# Fitting a minibinder to an Acidihalobacter GAF domain protein

The target is a GAF domain-containing protein from Acidihalobacter, or possibly one domain of it: MSYDADFISRLIDASALIERHKSLDDAMGELAKMTAQLLSAERSSIMLLGEDEARDDIPAEATLRVYAHYGTMPKVAYEVATRINEGVSGHVAATGEPLLIPDIAQSSFAGKSRRRSGRGGSLISVPIRLGGKIIGVINVSNRTGGGSFTTRDLDLLNVFSMFMGQSIHVAQLQNVLRSRFLQLALALEHKSGGSRDTPLSPDPVHLAKIVAKTIYRNSRRAGSVPARSWGWPPR

The starting design is an 80-residue minibinder: MKKTSKELYKEAKKVVSTPPEGDDIESVRKKIKEYDKIRDEIYEKIESGDFEDLRQLIHLLLLSSVMSKYLEQKLKKLKK

The two are predicted to dock like this:
């Protein structure tokens, strides 16, 4: 194991980043930047599967789209979806296995990436999981100063991706709880005409206990609970 | 014994920062047990309200959960 205090501190910072933002979309650009910095890489991207299709399996027609990036990327990359099993990212989404490529130009994926201009260099791609289901892929490429990423780099990115998936889950739960308390508060104002002694925002300690219970229960289960993917719970 | 939340925070950071003693099945299992113990203690502090910095405890709970899952995946590969 090669984790040190600096890596641990960066994971804590990423969790705090996700909690500070009102939505995941706002945080994604900063997460992509943190990912590239974590591995001293020139580029990173975060790609997600379509959110309307939250399921227990990935359909054959499922596609990945770039939601955030760091570094140089063609504008068309945001407009082009990657099919499952297409290129490096599609392969990782299909298999669920992290992949390290020391040099993409010397690999079986040479010429298959639509987001690369045929440049060589090292690439890491790892799945993002939410509740055991793949919701996306993180890609990191072109080590600053050259050379290949190592198996240690792959392990670090994979742990970061697992941490990010759990942090997304926690943030979505907090957002749902806040929304329900707001809806209840509005209903009470309409009915009673002014019960102003009830705090209408959730008690932060109460929310934190619910979040902690969710994390704890999920960490104690050996197998995945299949029901809820990244769209948990419904809006 | 009543660890303070600060004492538990220091202990939990040490557990997550320290690797397994080896790459063998027994070393990995021992580390997973350390994570289990820390998660139980953190959760108990949160449930009882006996803490000074709830945010730090939640971050450590999340981190120890992720690290434990990573080691469980490694354990499965070692058993192949």

The site is mostly helical and draws on three stretches of the target: M1 to E19, D155 to Q166, and V205 to R220. Every structure and binding effect here is computed, and none is measured. Each step edits the best design so far and is compared with it.

## Binder helices 3 and 1

We begin with I58L and L62K, both in binder helix 3. The starting design has no reliable docked position, so neither old residue has known partners. What does the pair do to predicted binding? Binding becomes stronger, and both edits stay. L58 rests on target V211 and A212. K62 hydrogen bonds to target S15, forms a salt bridge with E19, and lies against F163, Q166 and I215. Lysine's greasy stem and charged tip plausibly suit this mixed surface, but we cannot divide the credit between the edits.

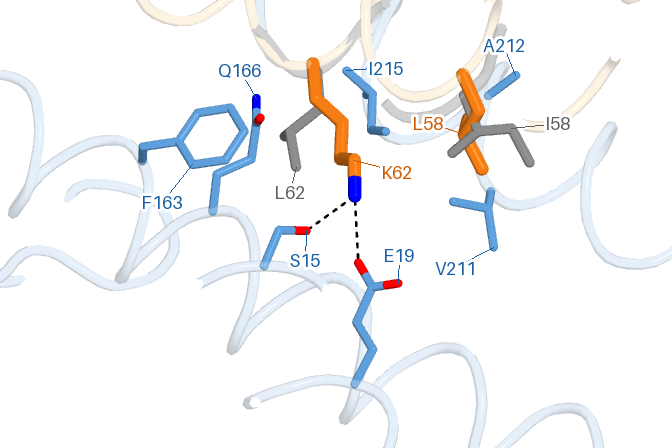
I58L and L62K near target S15, E19, F163, Q166, V211, A212 and I215, with old side chains in gray, new ones in orange and target residues in blue. In every panel, a dashed line is a polar contact in that particular model; the text counts only contacts that most of the models share.

Next door, binder L63 touches target I8 and F163. Does L63I weaken or strengthen the modelled association? It strengthens it, and we keep the edit. Isoleucine holds both partners and adds target I12, while binder Q73 meets target M162. The two isomers differ in where they branch, so shape is the likely explanation.

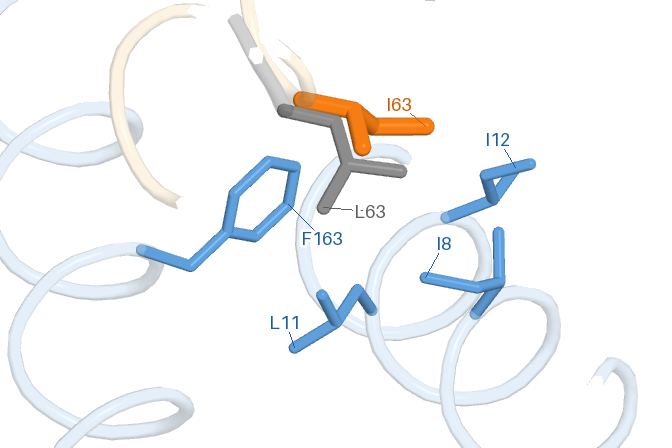
L63I with target I8, L11, I12 and F163.

In helix 1, binder V16 leans on target I8. Is the V16L variant predicted to be the better binder? Yes, and it becomes the best design so far. Leucine still touches only I8, but elsewhere binder S17 reaches target D4, binder R55 pairs with target E19, and binder H59 hydrogen bonds to target S15. The larger side chain may seat the whole binder a little differently.

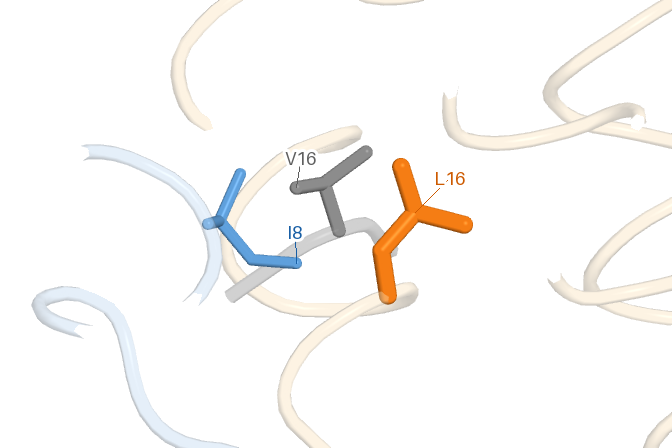
V16L beside target I8.

Besides that hydrogen bond, binder H59 sits against target I12 and S15. What consequence is H59I expected to have for binding? Essentially none, so histidine stays. Isoleucine touches target I12, S15 and A16 but cannot make the bond. Binder P19, P20 and Y35 gain contacts at target M1 and Y3, while others lapse, including binder I63 with target F163. Gains and losses seem to cancel.

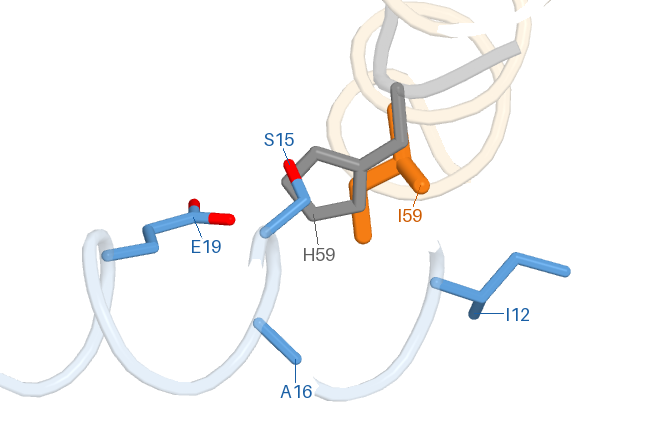
H59I with target I12, S15, A16 and E19.

By now, binder I63 contacts target I8, L11, I12 and F163. Does going back with I63L weaken or strengthen the predicted association? It weakens it greatly, and we keep isoleucine. Leucine reaches only L11 and I12. Binder L16 and S17 also lose their partners, and a new salt bridge from binder D40 to target R220 does not compensate. In both comparisons isoleucine covers more of this nonpolar patch, which probably explains its advantage.

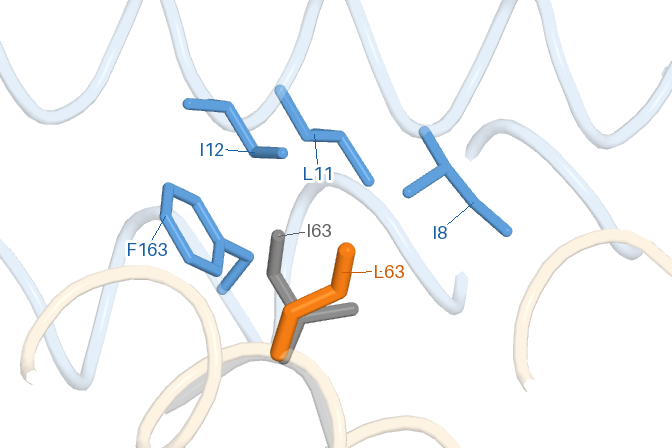
I63L with target I8, L11, I12 and F163.

## Along binder helices 2 and 3

Now take Y43E with R55K. Y43, in binder helix 2, lies across target A212, K213 and Y216, while R55, in helix 3, makes the salt bridge to target E19. Is this variant predicted to bind better? No, far worse, and it is dropped. The model can no longer place the binder with confidence. Glutamate replaces a broad ring with a charge, and lysine offers fewer hydrogen bonds than arginine, so either edit could be responsible.

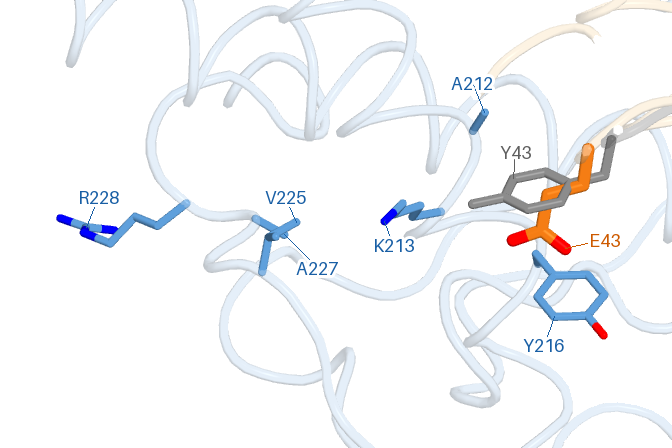
Y43E with target A212, K213, Y216, V225, A227 and R228.

The next step pairs Y43V with I63L, changing that same tyrosine and the isoleucine on target I8, L11, I12 and F163. What happens to computed binding? It becomes much weaker, and neither edit is kept. No dependable docking remains. I63L alone is already costly but still docks, which hints that the small valine adds to the damage.

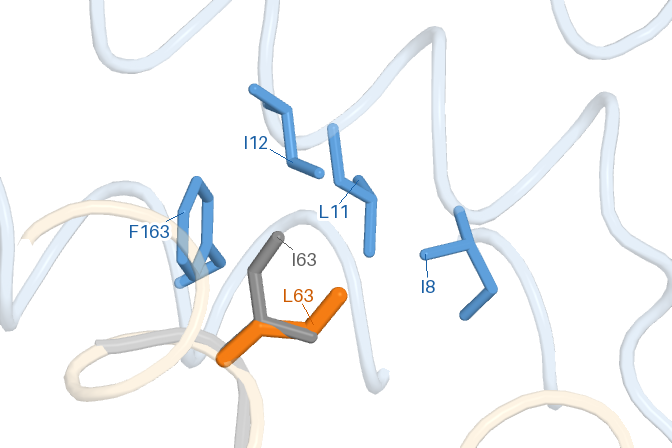
I63L, one of the two edits, with target I8, L11, I12 and F163.

Binder L58 sits on target A212. Does L58E weaken or strengthen the association in the model? It weakens it sharply, so leucine stays. The binder's position becomes uncertain. Pressing a carboxylate against alanine would strip away its water without supplying a partner, a likely reason for the loss.

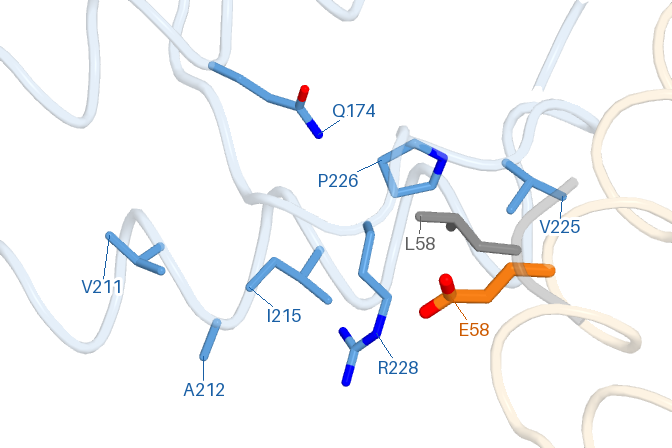
L58E with target Q174, V211, A212, I215, V225, P226 and R228.

Return to binder R55 and its salt bridge with target E19. Is R55L predicted to make a better binder? No, a far worse one, and arginine remains. Again there is no trustworthy complex to inspect. Leucine cannot pair with glutamate, so this design may depend on a positive charge near E19.

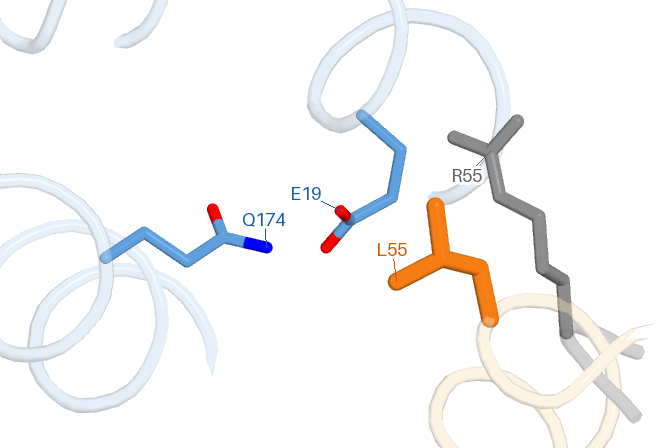
R55L with target E19 and Q174.

Binder V66, within helix 3, nestles against target M162, F163 and Q166. What is the predicted consequence of V66P? Binding becomes much weaker, and the edit is discarded. The binder finds no settled position. Proline lacks the backbone NH that a helix needs, so it probably distorts the helix carrying much of the interface.

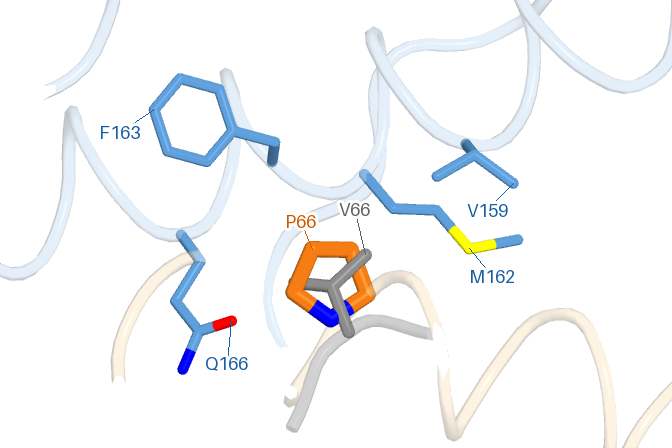
V66P with target V159, M162, F163 and Q166.

Farther along, binder E72 forms a salt bridge with target R221. Does E72V weaken or strengthen the modelled association? It does neither, and glutamate stays. Valine makes no lasting contact with the target. The lost bridge is probably peripheral and exposed to water, where a charge pair is worth little.

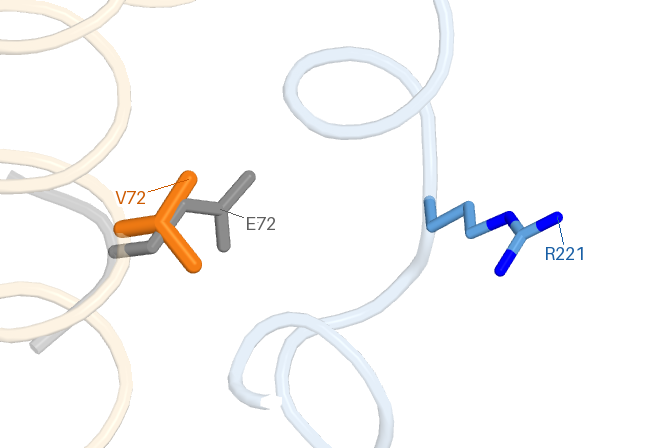
E72V near target R221.

## Around target E19 and S219

We come back to binder H59, which touches target I12 and hydrogen bonds to S15. Is the H59R variant predicted to be the better binder? Yes, and it becomes the best design so far. Arginine runs along target S15, A16 and E19, forming a salt bridge with E19. Among other shifts, binder P19 and Y35 engage target Y3, and binder K69 leaves target M162. Reaching E19 is the likely gain, since neither histidine nor isoleucine does so.

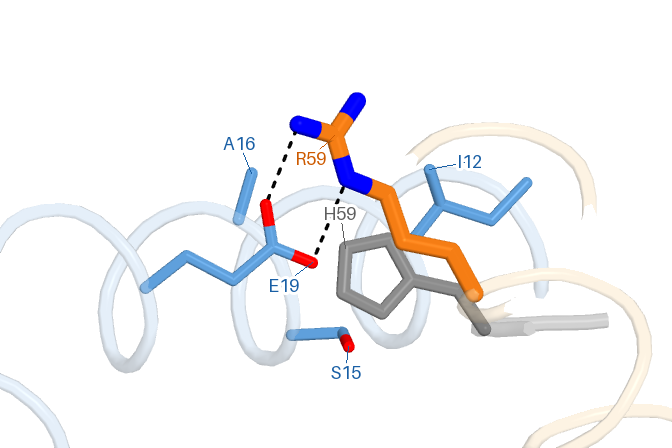
H59R with target I12, S15, A16 and E19.

In helix 2, binder R39 touches target Y216 and hydrogen bonds to S219, but it also presses against the like charge of R220. What does R39M do to expected binding? It leaves binding about the same, so arginine stays for now. Methionine touches only S219, while binder P20 and I46 pick up target Y3 and K209. Relief from repulsion may balance the lost hydrogen bond and packing.

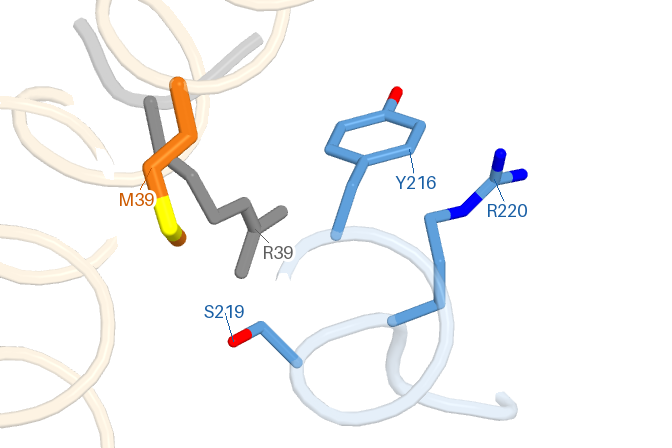
R39M with target Y216, S219 and R220.

Binder R59 spans target S15, A16 and E19. Does R59K, which preserves the charge, weaken or strengthen the predicted association? It weakens it, and we keep arginine. Lysine touches only A16 and makes no salt bridge, and binder Y70 loses target Y3. Charge alone appears insufficient: arginine's longer reach and broad tip probably let it engage E19.

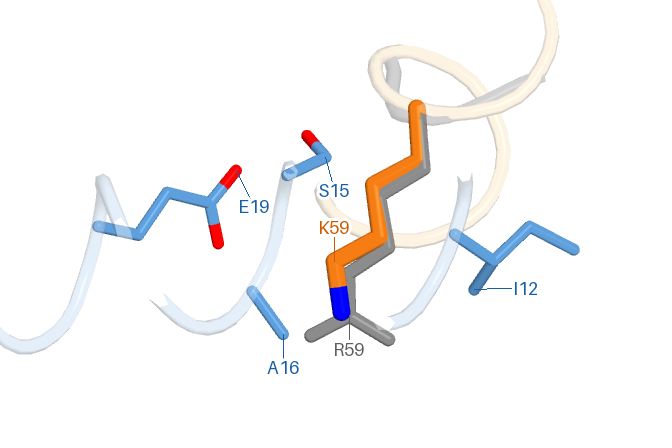
R59K with target I12, S15, A16 and E19.

Now combine Y35L with R39M, both in helix 2. Binder Y35 hydrogen bonds to target Y3, and binder R39 still sits by target Y216, S219 and R220. Is this variant predicted to bind better? Yes, and both edits are carried forward. L35 has no steady target partner, and M39 rests on S219. Binder D36 gains a salt bridge with target R220, binder D23 bonds to the backbone of target M1, and binder P20 meets target Y3. Since R39M alone changes little, Y35L seems to matter, either by itself or with its partner. Its own contacts do not explain why, though removing the ring may let neighbours settle.

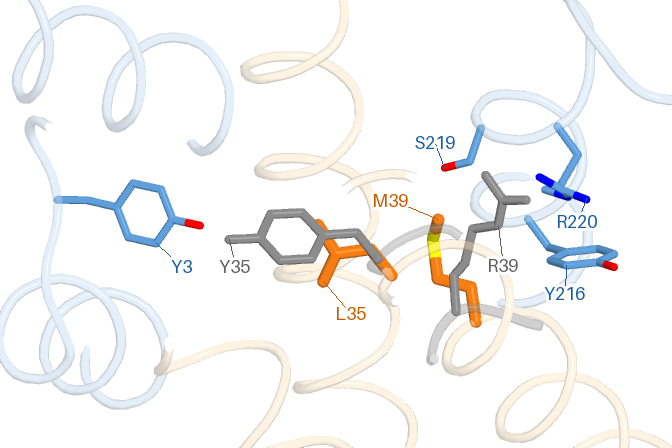
Y35L and R39M with target Y3, Y216, S219 and R220.

## The surface around target Y216

Binder Y43 still covers target A212, K213 and Y216. What consequence does Y43M have for computed binding? Little or none, and tyrosine stays. Methionine touches the same three residues, and binder M39 now reaches target Y216. A long nonpolar side chain can apparently do the ring's job here.

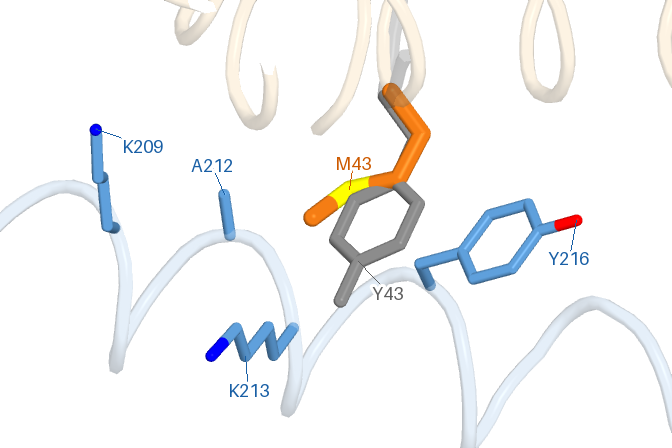
Y43M with target K209, A212, K213 and Y216.

Binder M39 rests on target S219. Does M39L weaken or strengthen the predicted association? It does neither, so methionine stays. Leucine only grazes target Y216 and S219, while binder L16 and D23 lose their contacts with target I8 and M1. With three different side chains performing alike, position 39 seems tolerant.

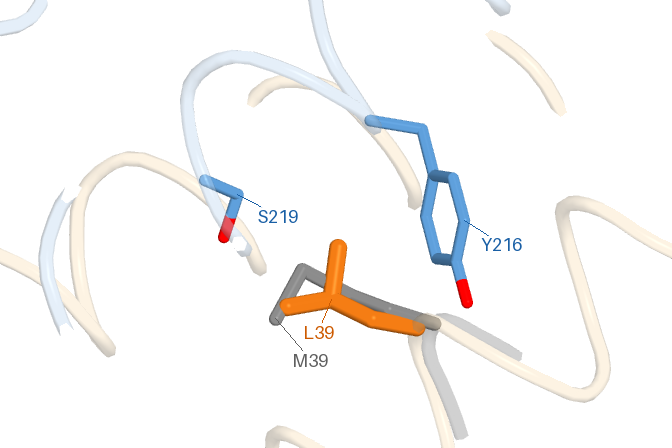
M39L with target Y216 and S219.

## What the target wants

The best design overall carries V16L, Y35L, R39M, I58L, H59R, L62K and L63I. It is predicted to bind far better than the start, with a confidently modelled interface: MKKTSKELYKEAKKVLSTPPEGDDIESVRKKIKELDKIMDEIYEKIESGDFEDLRQLLRLLKISSVMSKYLEQKLKKLKK

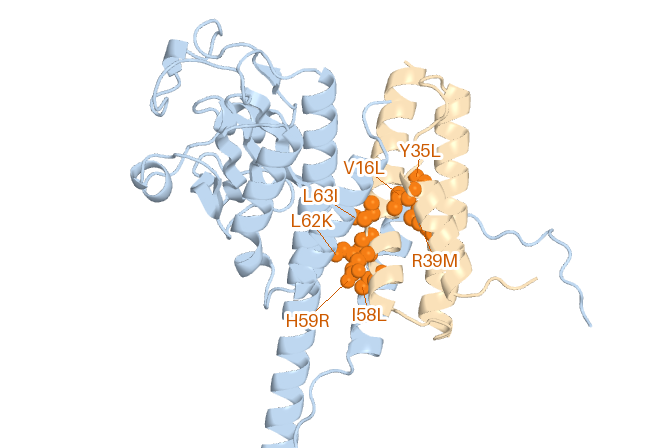
The whole final complex, with the target in pale blue, the binder in pale orange and side chains that differ from the start as orange spheres.

The predictions favor an unbroken binder helix 3 with nonpolar side chains along its contact face. They prefer isoleucine to leucine at 63, against target L11 and F163. They also support L58 on target V211 and A212, and V66 on target M162, F163 and Q166. Binder M67 and Y70 extend this face toward target Y3 and V159, although neither is varied here.

Near target S15 and E19, the predictions favor long, positively charged side chains. Arginine outperforms lysine and histidine at binder 59, and K62 arrives in one of the favorable pairs. R55 is worth keeping, given the cost of R55L at an earlier stage, although it is not among the final contacts.

On the flanks, the models prefer leucine to valine at binder 16, against target I8, and accept tyrosine or methionine at 43, against target A212, K213 and Y216. Binder D36 and D40 supply acidic partners for target R220, in a design where L35 and M39 help as a pair. Positions 39 and 72 tolerate the single edits tried.

The predictions argue against glutamate at 58, proline at 66, and leucine at 55 or 63. A small or acidic residue at 43 is also suspect, though each is tested only alongside another edit.